How does a nanobody hold on to a surface where aromatic and aliphatic side chains lie among charged and polar ones? Covering hydrocarbon releases ordered water, but burying a polar group costs energy unless it finds a partner. That is the problem at this mostly helical site on a squalene/phytoene synthase family protein from Fructilactobacillus sanfranciscensis.

The target, possibly one domain of the protein: MNREKMMASQLETMETSEAVIKKHSSTFYYAFSKLPRYQALSIFVVYDFLRQLDDAADNNNVEQFQLIKGIWESVKNGKPNTSLGKNLQLIFQVFQIPEKLIDEMILGQEEDLKKGGY

The starting nanobody: QVQLVESGGGLVQPGGSLRLSCAASGSLYGVIIAGWYRQAPGEQRESVASMFMGDDPDYADSVKGRFTISRDNAKNTVALQMNSLKPEDTAVYYCHAFMLRGGRFSQYWGQGTQVTVSS

This is the structural model for those sequences.
Amino acid sequence: MNREKMMASQLETMETSEAVIKKHSSTFYYAFSKLPRYQALSIFVVYDFLRQLDDAADNNNVEQFQLIKGIWESVKNGKPNTSLGKNLQLIFQVFQIPEKLIDEMILGQEEDLKKGGY
Amino acid sequence: QVQLVESGGGLVQPGGSLRLSCAASGSLYGVIIAGWYRQAPGEQRESVASMFMGDDPDYADSVKGRFTISRDNAKNTVALQMNSLKPEDTAVYYCHAFMLRGGRFSQYWGQGTQVTVSS
């Protein structure tokens, strides 16, 4: 199965993350805008998710951090209920990305938040 | 910090083969894009071969069927098998990695290895 075709029906929902990243990091956006559309959108979705985690951690916003972490936990449990979560699920399945890439990052940021951040 | 070091370049006759290897000083865990680029004197650097997150490799038209990119996570290397080499393949070849580590996207480039195809 062609990966582009596997994702085709969901690409439009990923454009929300594209719009966010284009506004917040034009250098990053233009670095990847030349990739095939499904690959570029996949990077933008992952970037958007990671940026939200980083923003929560940088601001010591434990409640927001737990909310964003909850999105990821719902992906791992196979029950995503947000657009971002559904997009992450598809991307990690299609590209067979190890979930531990995200798990290790979250663990490190949680330990930093417990120690008072930095 | 990841450092990329290429090896395997050299002088070879037309029709010959070379295998380039790119060793990372750190883990290649989290690599989103791994690839090889090349630059001939007076030319712009061009993509030769790339792998995006476990997708099938993508190759420049000029090298399709002759070059094969591969990744060995156990050895922490990315390799480029170059067969049926031609004089126009003469260039400095650079290893490239685009990675997600610690919640950040970063790019790394090797210093380059010379490939010369000449009779």

Numbering runs sequentially along each chain, without an antibody scheme. Every structure and outcome here is computed, and none is measured in an experiment. Each mutant is made from, and compared with, the best design so far, called the incumbent.

## Mutant 1: D55V

Problem: In CDR2, binder Asp55 forms a salt bridge with target Arg3 and hydrogen bonds with Tyr38 and Gln39. What happens when it becomes valine?

Solution: The mutant ranks higher and becomes the incumbent. Val55 rests against target Arg3 and Phe95, and neighbouring binder Asp56 pairs with Arg3 and Tyr38. The loop probably gains nonpolar contact while still satisfying those polar groups.

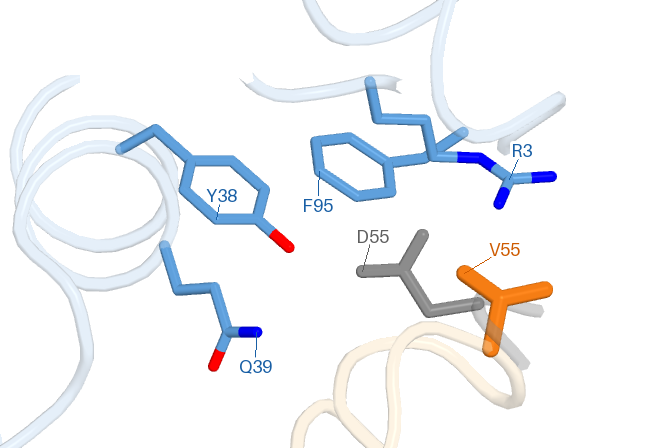
D55V beside target Arg3, Tyr38, Gln39 and Phe95, with the old side chain gray, the new one orange and target residues blue. Here and below, any dashes link polar atoms that lie close in one sampled model; only those that persist from model to model count as bonds in the text.

## Mutant 2: F105L

Problem: Binder Phe105, in CDR3, lies against target Phe28, Ile43 and Tyr47. How does leucine compare?

Solution: The edit is predicted to weaken binding and is dropped. Leu105 meets target Phe28 and Phe32 but misses Ile43 and Tyr47, suggesting that the ring fits this patch better.

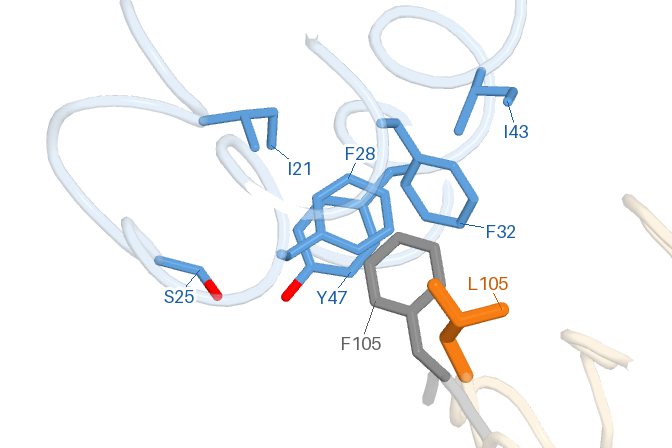
F105L among target Phe28, Phe32, Ile43 and Tyr47.

## Mutant 3: F52Q+M53F

Problem: In CDR2, binder Phe52 contacts target Gln39, Ser42, Ile43 and Phe95, while binder Met53 contacts Phe95 and Ile97. What if they become glutamine and phenylalanine?

Solution: By the model, this mutant is far less likely to bind. It cannot be placed reliably on the target, so contacts offer no explanation, and neither edit can be singled out.

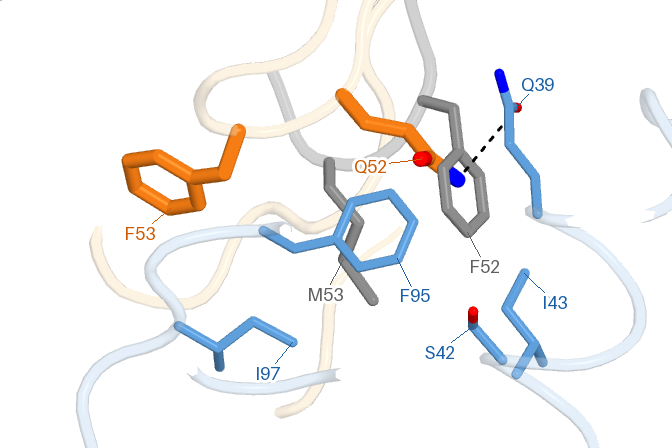
F52Q+M53F with target Gln39, Ile43, Phe95 and Ile97.

## Mutant 4: F52L

Problem: Suppose only binder Phe52 changes, to leucine. How does an aliphatic group fare where the ring meets target Ile43 and Phe95?

Solution: It ranks far lower, with no dependable binding geometry. Hydrophobic character alone appears insufficient here.

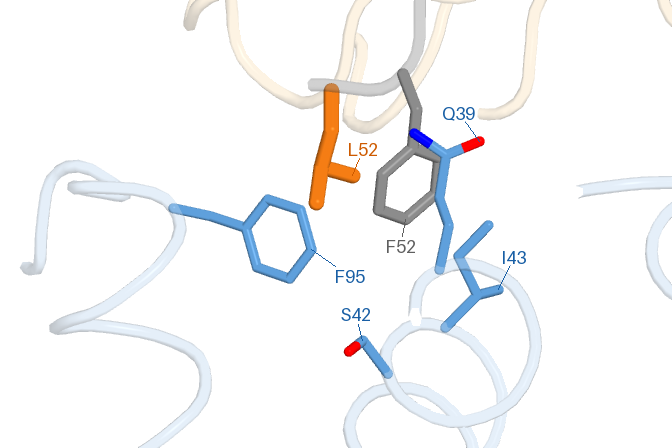
F52L beside target Gln39, Ser42, Ile43 and Phe95.

## Mutant 5: Y29F+F105L

Problem: Binder Tyr29, in CDR1, touches target Lys100 and Leu101 and hydrogen-bonds to Glu104. What follows from removing its hydroxyl while leucine again replaces binder Phe105?

Solution: The pair ranks lower. Phe29 touches the same residues without the hydrogen bond, and Leu105 again loses target Ile43 and Tyr47. F105L alone also ranks lower, so Y29F need not be responsible.

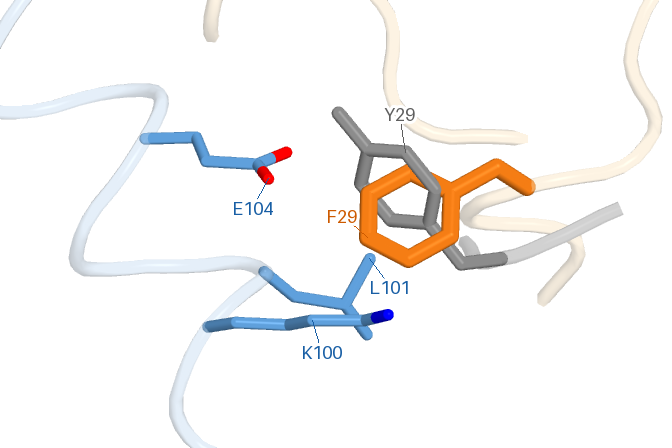
Y29F beside target Lys100, Leu101 and Glu104.

## Mutant 6: I32L+F52L

Problem: Binder Ile32, in CDR1, shares target Ile43 with binder Phe52. What if both become leucine?

Solution: Predicted binding weakens greatly. The nanobody shifts, Leu32 only grazes target Ile43 and Leu101, and Leu52 retains just Phe95. F52L could account for the drop, leaving the effect of I32L unknown.

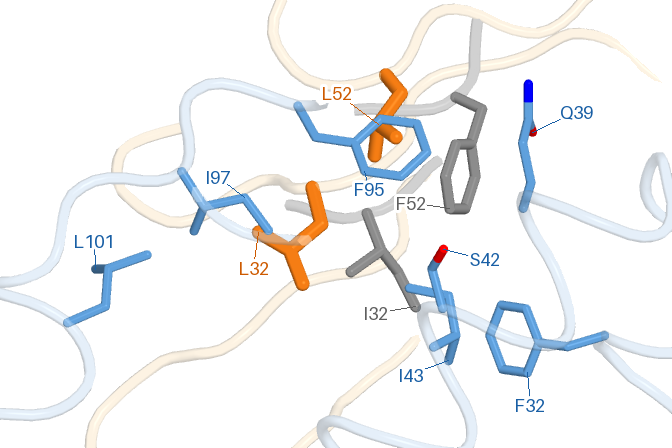
I32L+F52L among target Gln39, Ile43, Phe95 and Leu101.

## Mutant 7: D56N+G102E

Problem: Binder Asp56 makes a salt bridge to target Arg3 and a hydrogen bond to Tyr38, while Gly102 in CDR3 brushes target Met105. What do asparagine at 56 and glutamate at 102 bring?

Solution: The mutant ranks far lower, and its placement is uncertain. Losing the salt bridge is a plausible cause, though the added charge in CDR3 may contribute.

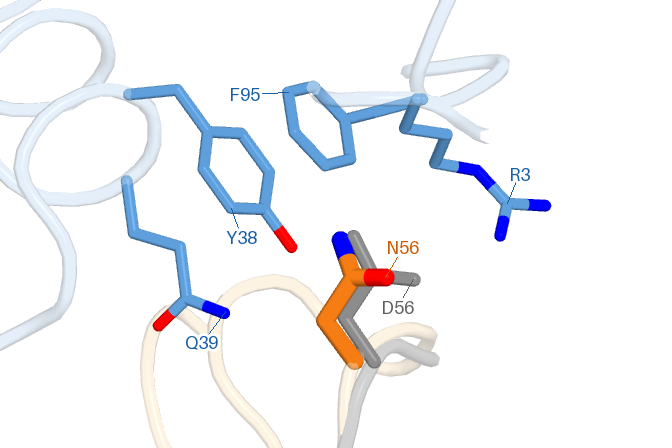
D56N laid onto the incumbent's pose, near target Arg3 and Tyr38.

## Mutant 8: Y29F+D56F

Problem: Binder Tyr29 bonds to target Glu104, and binder Asp56 to target Arg3 and Tyr38. How does phenylalanine serve at both positions?

Solution: Binding becomes far less likely, by the model, and no trustworthy complex emerges. Suspicion falls again on the missing carboxylate, although neither mutant at position 56 isolates it.

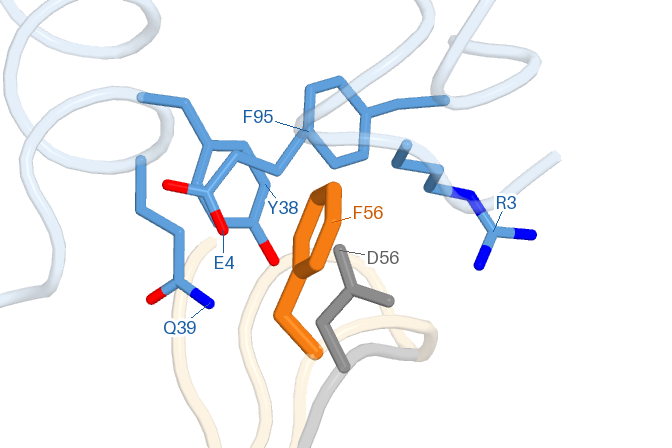
D56F laid onto the incumbent's pose, near target Arg3, Glu4 and Tyr38.

## Mutant 9: F52G

Problem: Glycine removes the binder side chain that meets target Gln39, Ser42, Ile43 and Phe95. Where does this mutant rank?

Solution: It ranks lower. Gly52 scarcely reaches Phe95 and the nanobody moves, with binder Ser50 hydrogen-bonding to target Gln39 and binder Met53 reaching target Pro98. This rearrangement may explain why glycine costs less than leucine.

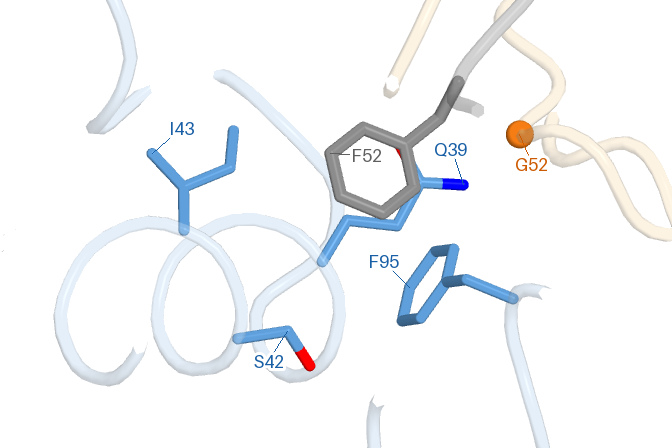
F52G beside target Gln39, Ser42, Ile43 and Phe95.

## Mutant 10: G30Q+D58N

Problem: Binder Gly30 in CDR1 skims target Leu101, and binder Asp58 in CDR2 skims target Pro36. What do amide side chains do here?

Solution: Together they are predicted to strengthen binding, and both enter the incumbent. Asn58 settles against Pro36 and hydrogen-bonds to target Gln39, while Gln30 hardly touches target Glu104. Binder Tyr29 loses its steady contacts. A neutral amide may sit more easily than a charge against proline, but the edits are not tested separately.

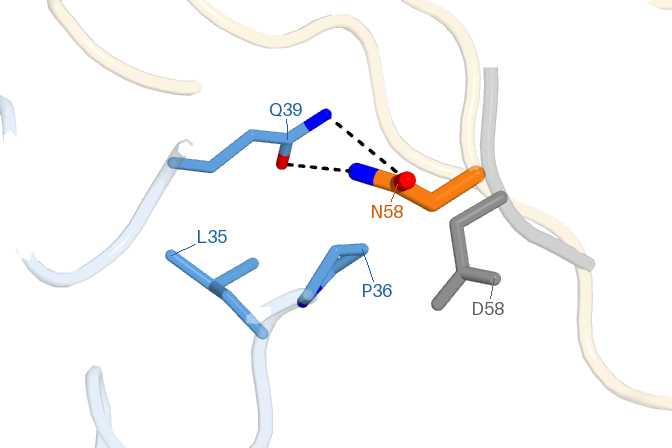
D58N beside target Leu35, Pro36 and Gln39.

## Mutant 11: Y29S+F98Y

Problem: Binder Tyr29 now lacks a steady partner, while Phe98 in CDR3 contacts target Phe28, Ala31 and Phe32. What if the first shrinks to serine and the second gains a hydroxyl?

Solution: This mutant is more likely to bind, by the model, and takes over as incumbent. Ser29 grazes target Leu101, and Tyr98 keeps Phe28 and Phe32. These contacts do not explain the gain or assign it to either edit.

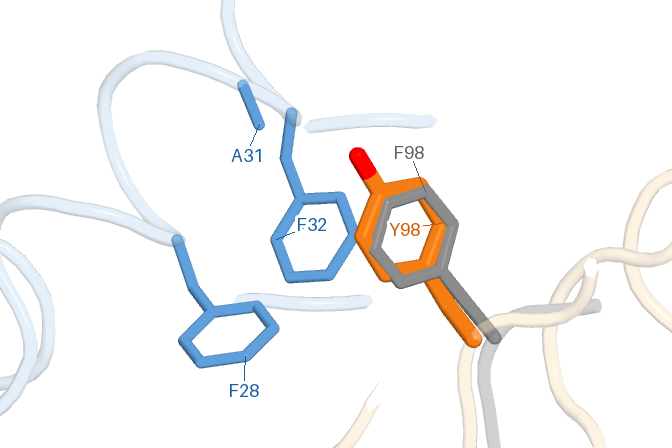
F98Y beside target Phe28, Ala31 and Phe32.

## Mutant 12: N58V+F105W

Problem: Binder Asn58 engages target Pro36 and Gln39, and binder Phe105 now nestles among target Ile21, Ser25, Phe28, Phe32, Ile43 and Tyr47. How do valine and tryptophan compare?

Solution: The pair ranks far lower. Val58 keeps Pro36 but loses the hydrogen bond, and Trp105 retains only Phe28 and Tyr47. The missing bond, an oversized ring or both could be responsible.

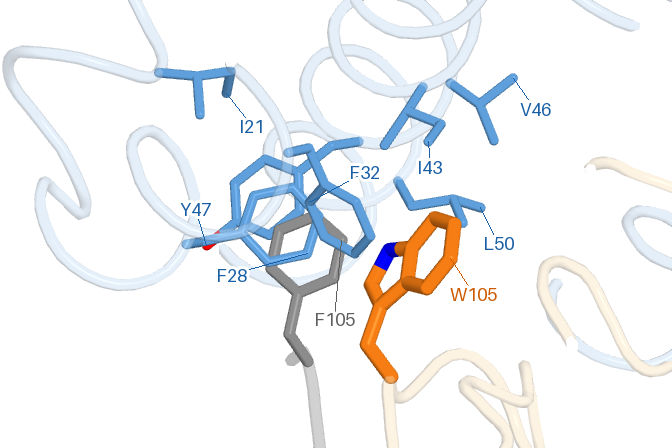
F105W among target Ile21, Phe28, Phe32, Ile43 and Tyr47.

## Mutant 13: M53G

Problem: Binder Met53 lies across target Phe95 and Ile97. What happens with glycine there?

Solution: The edit is predicted to weaken binding sharply. Gly53 makes only glancing contact with those residues. A new backbone hydrogen bond between binder Gly54 and target Phe95 apparently cannot repay the lost hydrophobic packing.

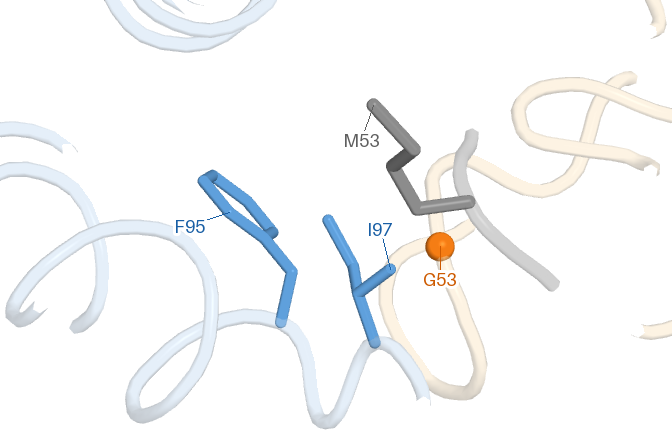
M53G beside target Phe95 and Ile97.

## Mutant 14: G102S+F105L

Problem: Binder Gly102 lightly touches target Leu50 and Met105, and binder Phe105 fills the patch around target Phe28 and Tyr47. What do serine and leucine do in this incumbent?

Solution: They leave it far less likely to bind, by the model. Ser102 finds no stable partner, and Leu105 keeps only target Phe32. The ring may now have more to lose than in mutant 2, or serine may add its own cost.

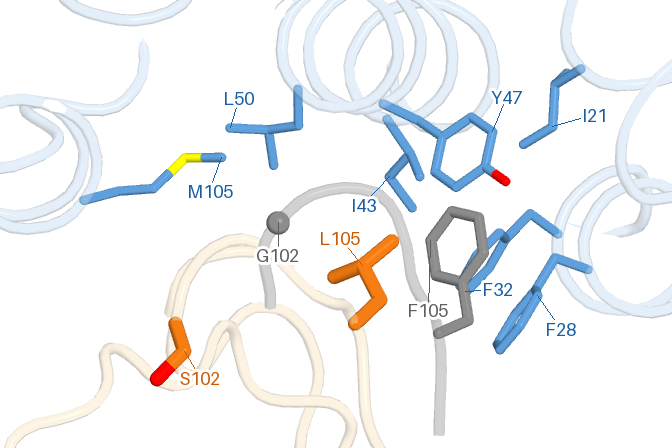
G102S+F105L with target Phe28, Phe32, Tyr47, Leu50 and Met105.

## Mutant 15: I33L+G102N

Problem: Binder Ile33, in CDR1, contacts target Phe32 and Leu35, while binder Gly102 borders target Leu50 and Met105. What comes of leucine and asparagine?

Solution: The ranking is essentially unchanged, and the incumbent stays. Leu33 keeps the same partners, and Asn102 just brushes Met105. A similar aliphatic group and a peripheral amide seem to be tolerated together.

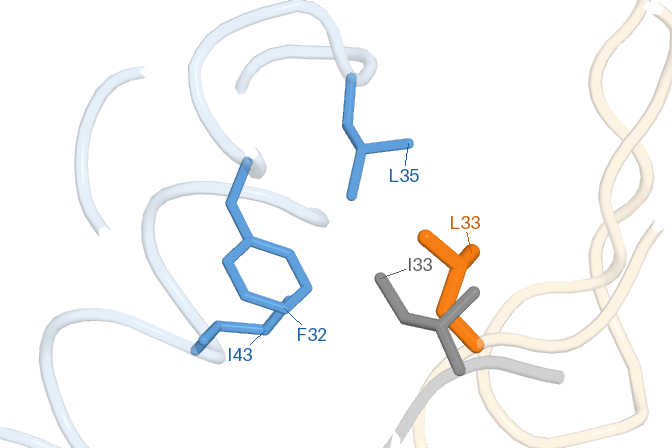
I33L beside target Phe32, Leu35 and Ile43.

## Mutant 16: N58M+G103Q

Problem: Binder Asn58 holds target Pro36 and Gln39, and Gly103 in CDR3 skirts target Tyr47, Leu50, Arg51 and Asp54. How do the longer methionine and glutamine fare?

Solution: The mutant ranks far lower. The nanobody shifts, Met58 touches Gln39 without a hydrogen bond, and Gln103 only grazes Asp54. Loss of that bond or crowding at position 103 might drive the change.

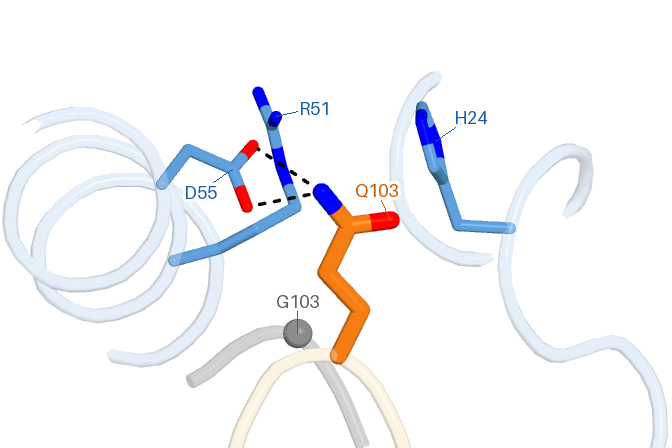
G103Q, with the old binder laid onto the new pose, near target His24, Arg51 and Asp55.

## Mutant 17: Y98P+S106T

Problem: In CDR3, binder Tyr98 leans on target Phe28 and Phe32, and binder Ser106 just reaches Phe28. What if they become proline and threonine?

Solution: A large weakening of binding is predicted. Pro98 keeps only Phe32, and Thr106 has no lasting contact. Proline removes an aromatic ring and may distort the loop, though threonine's share is unknown.

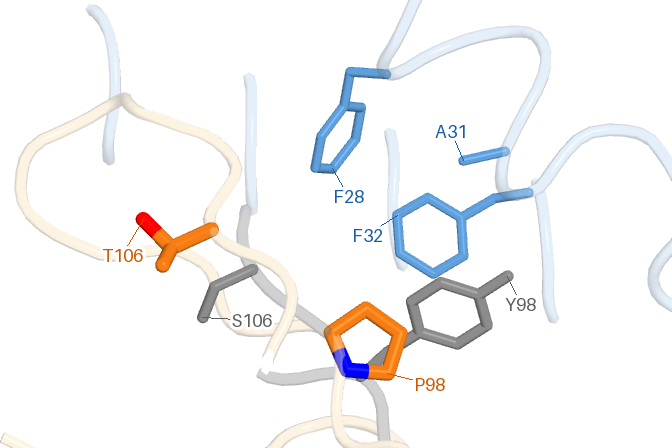
Y98P+S106T beside target Phe28, Ala31 and Phe32.

## Mutant 18: F52E+M53V

Problem: Binder Phe52 now contacts target Leu35, Gln39, Ser42, Ile43 and Phe95, with binder Met53 on Phe95 and Ile97. How does the site receive glutamate and valine?

Solution: By the model, binding is far less likely, and no reliable arrangement is found. Burying a charge among nonpolar groups is probably costly, and valine may lack methionine's reach.

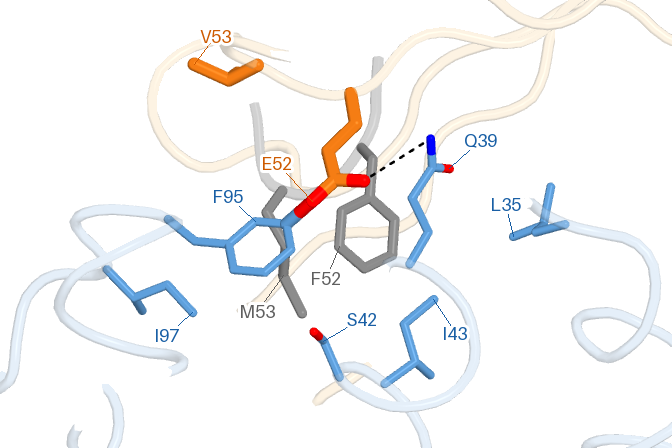
F52E+M53V among target Leu35, Gln39, Ile43, Phe95 and Ile97.

## What the predictions favor

The best design is mutant 11, which carries Y29S+G30Q+D55V+D58N+F98Y. It ranks far higher than the start, and its interface is predicted with confidence.

Its sequence: QVQLVESGGGLVQPGGSLRLSCAASGSLSQVIIAGWYRQAPGEQRESVASMFMGVDPNYADSVKGRFTISRDNAKNTVALQMNSLKPEDTAVYYCHAYMLRGGRFSQYWGQGTQVTVSS

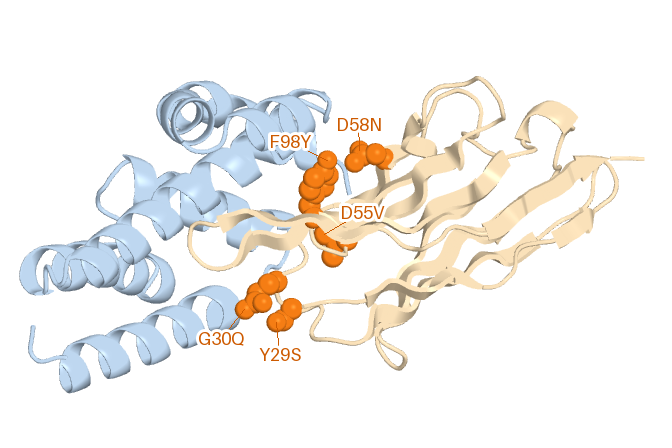
The whole final complex, with the target pale blue, the binder pale orange and side chains that differ from the start as orange spheres.

The predictions favor a closely fitted hydrophobic core. Single edits support phenylalanine at binder position 52, against target Ile43 and Phe95; a nonpolar side chain such as methionine at 53, over Phe95 and Ile97; and phenylalanine at 105, among Phe28, Phe32 and Tyr47. An aromatic ring at binder position 98 and aliphatic groups at 32, 33 and 100 complete the modelled core.

Beside that core, the favored binder has valine at 55, aspartate at 56 to pair with target Arg3 and Tyr38, and asparagine at 58 to hydrogen-bond with target Gln39. The evidence for the last two comes only from combined edits.

The predictions argue against replacing the rings at 52 and 105 with leucine, or stripping the side chain from 52 or 53. With less certainty, because other edits accompany them, they also disfavor polar groups at 52, tryptophan at 105, proline at 98, loss of the charge at 56 and nonpolar replacements at 58.